Fitting a nanobody to a ChsH2 OB-fold domain

A phenylalanine, its aromatic ring offering a surface for nonpolar side chains, lay on a strand at the site examined here. The target was a ChsH2 C-terminal OB-fold domain-containing protein from the Terrabacteria group, and the binder was a 125-residue nanobody. All structures and outcomes below were computed predictions, not laboratory measurements.

Target sequence: MSRSAEENIIYEGRIRMPYTWAAGETSSYFLTQLRDHAKLWGTRCSACQMIFIPPRKNCPRCVTADTNWVELPSRGVLQTYTVINFSEPLLQPSEPPYIYGIVKLDGADTGLTHFLGEVDPEKLRTGMRMEAVFKKKEERCGRITDLLYFRPEGGSGL

Starting nanobody: QVQLVESGGGVVQPGRSLRLSCAASGSTGILLSMGWYRQAPGKQRELVASIGGLVIKTNYADSVKGRFTISRDNSKNTMYLQMNSLKPEDTAVYYCYALYYDLDYDGEVSFYDYWGQGTQVTVSS

This is the structural model for those sequences.
């Protein structure tokens, strides 16, 4: 019998979430706002006015143009999703699938990729309204996982 | 570090019911799934039931379908196993299991599993 506290099995997944983070100052502000206030922040390019999330210190379209912080609603539209059927011999073979999707937050010009939750995969549809679910304040620790997942608004994915 | 604490085991007669509880604490990641495994003496640990943390899905071993029900109370970070119509074959140590994941800045997903210490269920004929 394994001792759970001393023998946790840790391995990196075979799936890479397509996050791109700016320099540490930019990510520190984003994560602090997420931790302390359950707020999602993007950045707006001073030249082309596009609003990016995840936030970027410099505009990826204009290259050298600076960006300014913009708070975004924690609600948006599901643009696409992928259902991953996870099976790993070191984990239980009948694990439930997990789902990640691209959610375009209201007011953003880019999509944010994250996990989806409180959802039946057969009921997901592109174009659905989605809302963020955050860890309880006392459980948030300044990591991207303080944002737990996006779920369909009003339980429509149940 | 996540800790899982089971309760609700005991000795019962065949045909009776028990309800197991598993309280989870200390998580820094996101729950992918929770479940119950059991191990009888001299046998390998086997899945009894699991429930998704993100996706709404439950799974049951064939031997317990229709008799056992798994559920979660997210407000209490607690998982339950309602065991009805217990049989002597259900005698085992029952373990709570939880699988979590975390996501780093580069978008790499890491998985962590945790086990409880187990609770004895004995169905005496």
């Amino acid at each position: 019998m394994s001792r759970s506290a001393e023998e946790n099995i840790i391995y990196e997944g075979r799936i890479r979430m397509p996050y791109t983070w700016a320099a540490g100052e930019t990510s520190s502000y984003f994560l602090t706002q997420l931790r302390d206030h359950a707020k999602l922040w993007g950045t707006r390019c001073s030249a082309c006015q596009m609003i990016f999330i995840p936030p970027r210190k410099n505009c990826p379209r204009c290259v050298t143009a600076d960006t300014n912080w913009v708070e975004l609603p924690s609600r948006g539209v599901l643009q696409t999703y992928t259902v991953i059927n996870f099976s790993e011999p070191l984990l239980q073979p009948s694990e439930p699938p997990y789902i990640y999707g691209i959610v375009k937050l209201d007011g953003a010009d880019t999509g944010l990729t994250h996990f989806l939750g409180e959802v039946d995969p057969e009921k997901l549809r592109t174009g659905m309204r989605m809302e963020a679910v955050f860890k309880k304040k006392e459980e948030r620790c300044g990591r991207i996982t303080d944002l737990l997942y996006f779920r369909p608004e009003g339980g429509s994915g149940l | 570090q996540v800790q899982l604490v089971e309760s609700g085991g005991g000795v019962v007669q065949p045909g009776r019911s028990l309800r197991l509880s598993c309280a989870a604490s200390g998580s820094t990641g996101i729950l992918l799934s929770m479940g119950w495994y059991r191990q009888a003496p001299g046998k390998q640990r086997e899945l009894v039931a699991s429930i998704g943390g993100l996706v709404i899905k439950t799974n049951y071993a064939d031997s317990v379908k229709g008799r056992f029900t798994i559920s979660r109370d997210n407000s209490k970070n607690t998982m339950y196993l309602q065991m009805n119509s217990l049989k002597p074959e259900d005698t085992a140590v029952y373990y709570c299991y939880a699988l979590y994941y975390d996501l780093d800045y580069d978008g790499e997903v890491s998985f962590y599993d945790y086990w409880g210490q187990g609770t004895q269920v004995t169905v005496s004929s």

Residues were numbered sequentially along each chain, without an antibody numbering scheme. That phenylalanine, the target's F115, initially met the binder's L54 in CDR2 and Y101 in CDR3. Each step introduced mutations into the incumbent, the best nanobody so far.

The first step, L99Q+D102S in CDR3, underperformed in silico. The binder's L99 had rested against target L91, while D102 had formed a salt bridge with target R143 and a hydrogen bond with T145. The variant had no reliable pose. Losing either the nonpolar side chain or the charge could have been responsible.

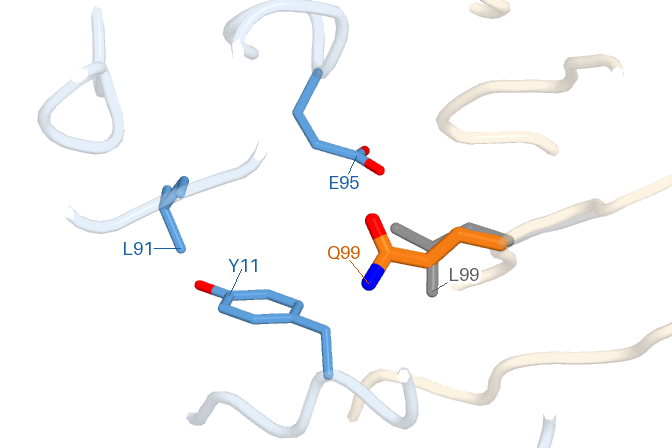
L99Q near target Y11, L91 and E95, with the old side chain gray, the new one orange and target residues blue. Throughout, dashed lines are the polar contacts of just the one model drawn; the text goes by what most predictions agree on, which may be fewer bonds.

S33G in CDR1 was predicted to diminish binding. The serine had hydrogen-bonded to target E95 and lain against P96. Glycine has no side chain for either role, and the variant could not be placed with confidence.

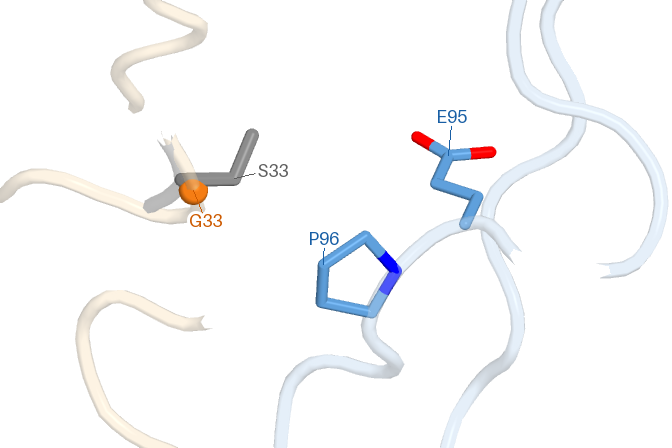
S33G beside target E95 and P96.

With K57G in CDR2, the modelled interface deteriorated. The lysine had only grazed target P96, yet the pose became uncertain without it. So faint a contact hardly explained the result, though glycine may have loosened the loop.

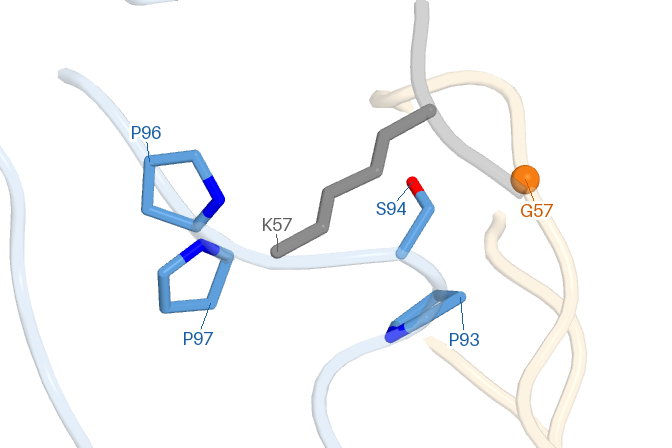
K57G near target P93, S94, P96 and P97.

L103W+D113K in CDR3 was predicted to boost binding greatly, and it became the incumbent. L103 had touched target M17 and I144; in a shifted pose, the broader tryptophan lay against R143 and I144. D113 had merely brushed target N8 and I9, whereas the lysine formed a salt bridge with E95. The binder's L32 also gained target F115, and framework residues Y37 and L47 reached target E95 and P93, respectively. Both the larger ring and the complementary charge were plausible contributors, but neither was tested alone.

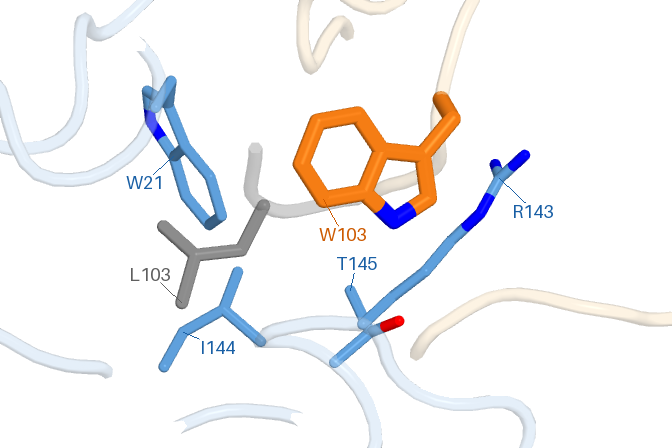
L103W with target W21, R143, I144 and T145, the old binder overlaid on the new pose.

After L99D, predicted binding was sharply reduced. In the incumbent, this CDR3 leucine sat against target F86. Aspartate instead touched P93 and hydrogen-bonded to the S94 backbone, while the binder's L47 lost both of those target residues. A short, charged side chain was probably a poor substitute beside an aromatic ring, even with a new hydrogen bond.

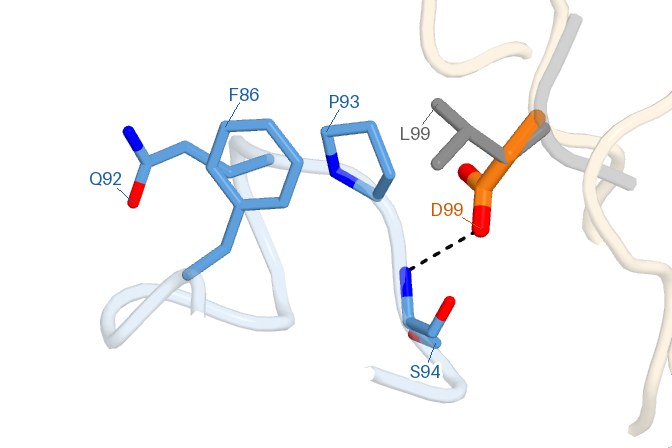
L99D among target F86, Q92, P93 and S94.

Y101F+W103Y in CDR3 underperformed badly in silico. Y101 had contacted target F115 and T145, but phenylalanine kept only F115. Tyrosine at 103 touched target M17, F115, I144 and T145, giving up tryptophan's contact with R143. The binder's L32 lost target F115, and Y37 lost its hydrogen bond to target E95. Aromatic residues thus seemed not to be interchangeable here, although the cost could not be assigned to either mutation.

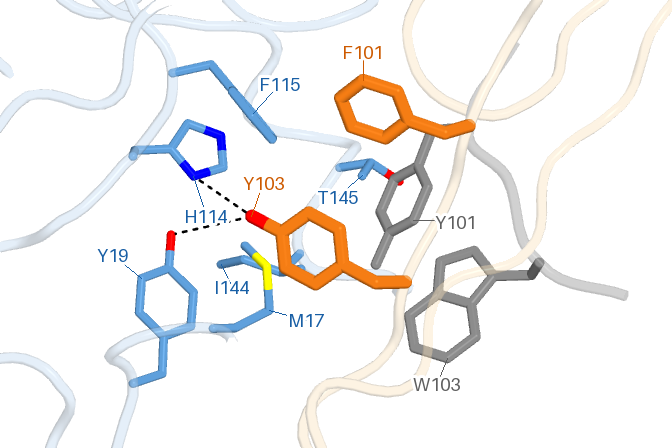
W103Y and Y101F with target M17, F115, I144 and T145, the old binder overlaid on the new pose.

N59Q in CDR2 was expected to hurt binding. Asparagine had hydrogen-bonded to the backbone of target S94, and glutamine still bonded to that residue. The shorter amide may have fitted the spacing better, but the contacts did not settle the matter.

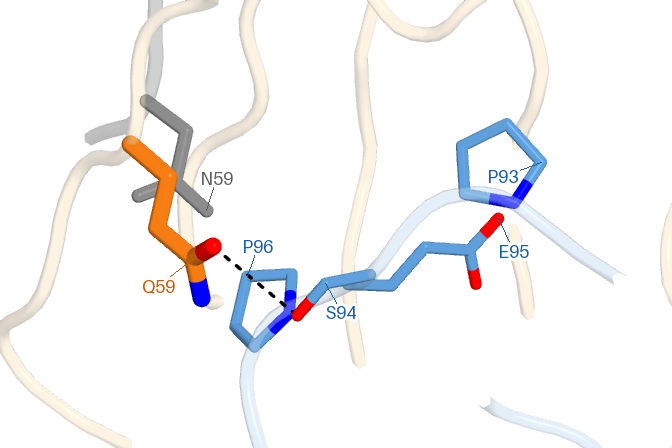
N59Q alongside target P93, S94, E95 and P96.

L99M left predicted binding essentially unchanged, and the incumbent stayed. Methionine met target F86 just as leucine had, and the binder's L54 added a contact with target G117. Together with the glutamine and aspartate variants, this suggested that a nonpolar character at 99 mattered more than exact shape.

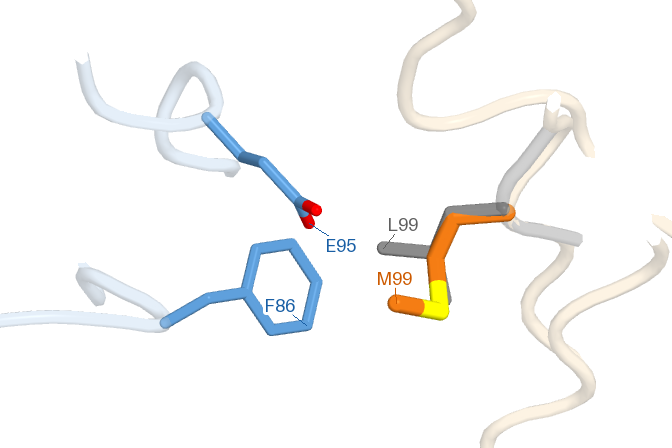
L99M near target F86 and E95.

The modelled interface deteriorated severely with K57L. Lysine had lain along target P97; leucine touched N85 and P121 as well, and the pose moved. New hydrogen bonds appeared, but in CDR1, T28 lost its backbone bond to target K135, I30 lost F115 and S33 lost its packing against P96. Since glycine had also fared worse, the long, flexible lysine may have helped maintain a favorable orientation.

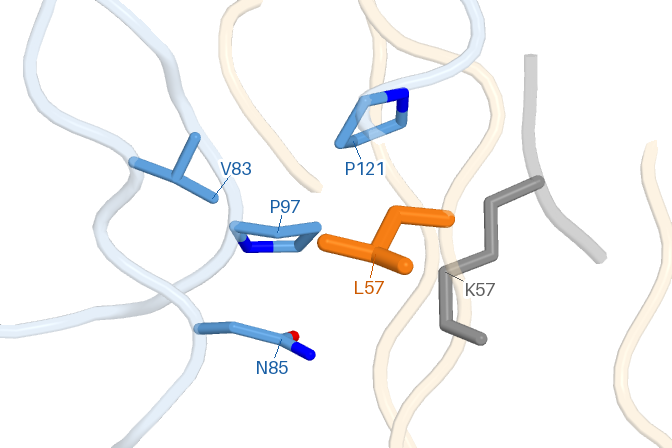
K57L among target V83, N85, P97 and P121.

I30F+K113Q was predicted to diminish binding greatly. I30 in CDR1 had nestled against target F115, T145 and L148, and K113 in CDR3 had paired with target E95. No dependable pose emerged. Phenylalanine may have crowded a snug space, and neutral glutamine could not form a salt bridge, but their effects could not be separated.

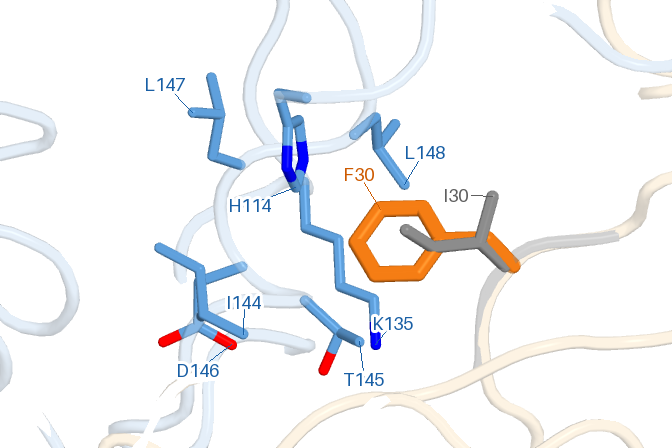
I30F near target K135, I144, T145 and L148, the variant overlaid on the earlier design's pose.

I51M in CDR2 outperformed the incumbent in silico and replaced it. Both isoleucine and methionine made only glancing contact with target P96. Nearby, the binder's K57 gained a contact with that proline and S50 lost one. The benefit may have been indirect, through a resettling of the loop.

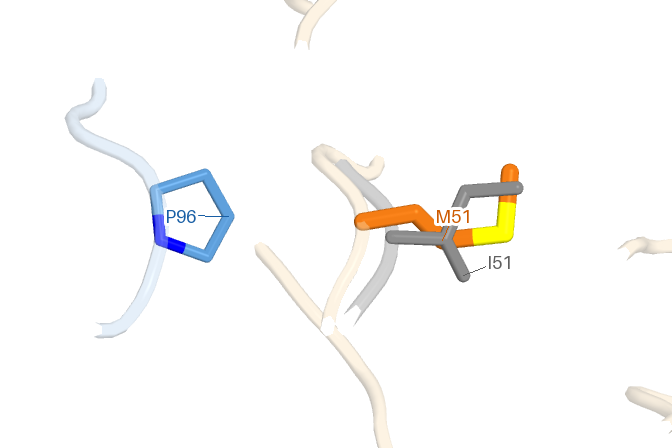
I51M near target P96.

With L32H in CDR1, predicted binding was reduced. Leucine had rested on the rings of target Y98 and F115. Histidine kept Y98, reached F86 and P96, and hydrogen-bonded to the backbones of P96 and P97, but it left F115. The binder's I30 also lost F115, and T28 lost its bond to target K135. The new polar contacts apparently did not repay the disturbed packing.

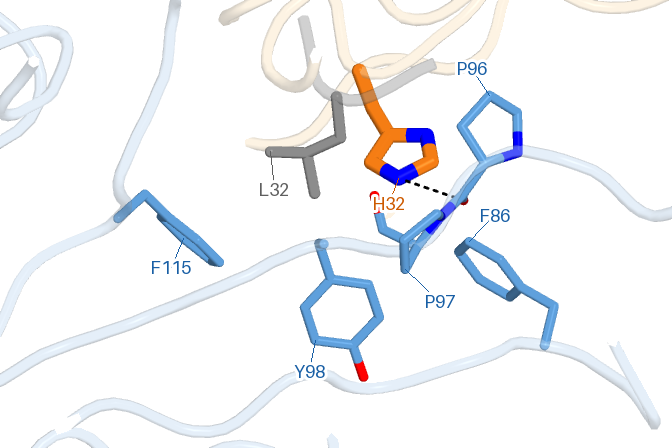
L32H among target F86, P96, P97, Y98 and F115.

L32E at the same position was expected to hurt binding severely. Glutamate touched target Y98 and bonded to its backbone, but again both residue 32 and the binder's I30 parted from F115. The binder's W103 lost target R143, although D102 gained a salt bridge to it. This aromatic patch seemed to prefer a hydrocarbon, tolerating a negative charge even less than a polar ring.

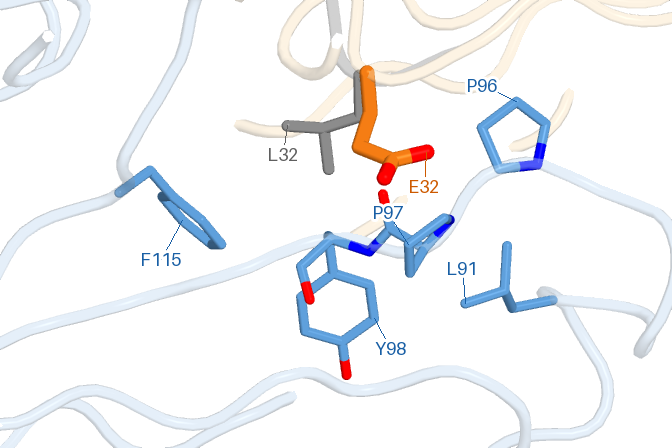
L32E among target L91, P96, P97, Y98 and F115.

The modelled interface improved with Y105D in CDR3, which became the incumbent. Neither side chain held a steady contact with the target. The pose shifted, and the binder's W103 gained packing and a hydrogen bond with target T145. Meanwhile, the binder's D104 and E108 lost their salt bridges to target R14 and R16, respectively, and its Y114 left target N8. Better seating of the tryptophan may have outweighed these losses, though the contacts did not reveal how aspartate caused the shift.

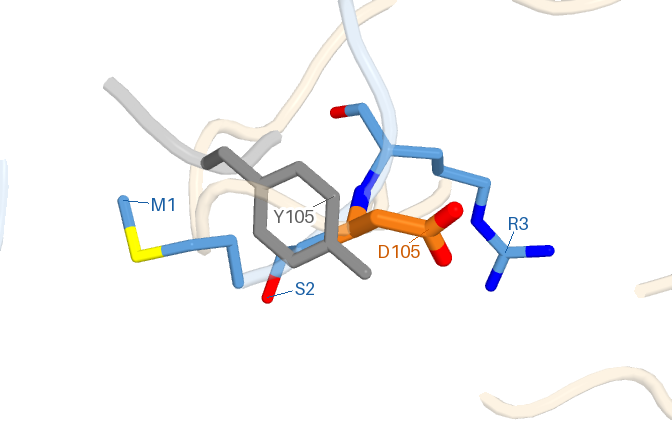
Y105D near target M1, S2 and R3, the old binder overlaid on the new pose.

Y114W in CDR3 made no appreciable difference to predicted binding and was not kept. Neither ring engaged the target consistently, so the larger one presumably had nothing to gain.

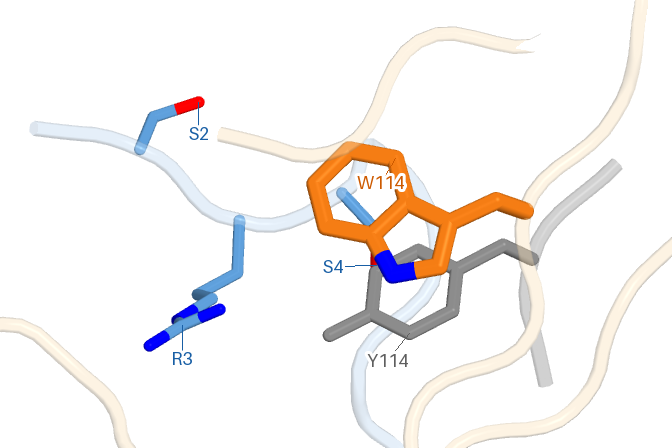
Y114W near target S2, R3 and S4.

The best design overall carried I51M+L103W+Y105D+D113K. It far outperformed the starting nanobody in silico, and its interface was predicted with confidence.

Final nanobody: QVQLVESGGGVVQPGRSLRLSCAASGSTGILLSMGWYRQAPGKQRELVASMGGLVIKTNYADSVKGRFTISRDNSKNTMYLQMNSLKPEDTAVYYCYALYYDWDDDGEVSFYKYWGQGTQVTVSS

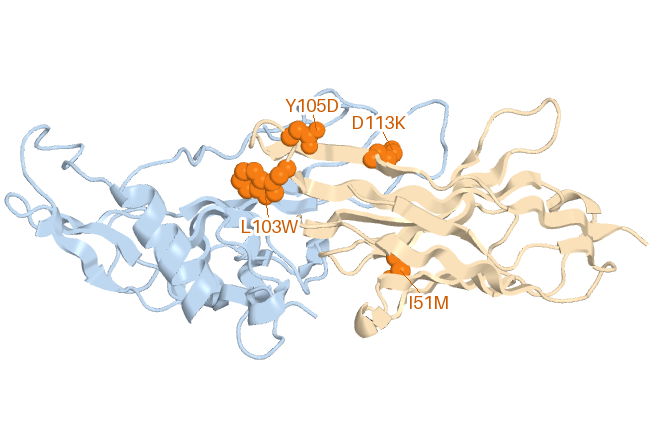
The final complex, with the target pale blue, the binder pale orange and side chains that differ from the start as orange spheres.

The predictions favored a binder that covered target F115 and its surroundings with nonpolar side chains: aliphatic I30, L32 and L54, and aromatic Y101 and F111. They favored leucine or methionine at binder position 99 against target F86, and tryptophan at 103 along target R143, I144 and T145. Target E95 was best met by the binder's K113 and Y37, although the tryptophan and lysine earned their places only as a pair. Along the target loop from S94 to P97, the preferred binder residues were a small S33, a long K57 and a short amide at N59. Backbone hydrogen bonds tied CDR1 to target K135 and CDR2 to E118 and V119, while M51 and D105 appeared to help indirectly.

The predictions disfavored polar or acidic replacements at binder positions 32 and 99, glycine at 33, glycine or leucine at 57, and a longer amide at 59. The pairs Y101F+W103Y and I30F+K113Q were also best avoided. Above all, new hydrogen bonds were not expected to compensate for lost packing against the target's aromatic rings.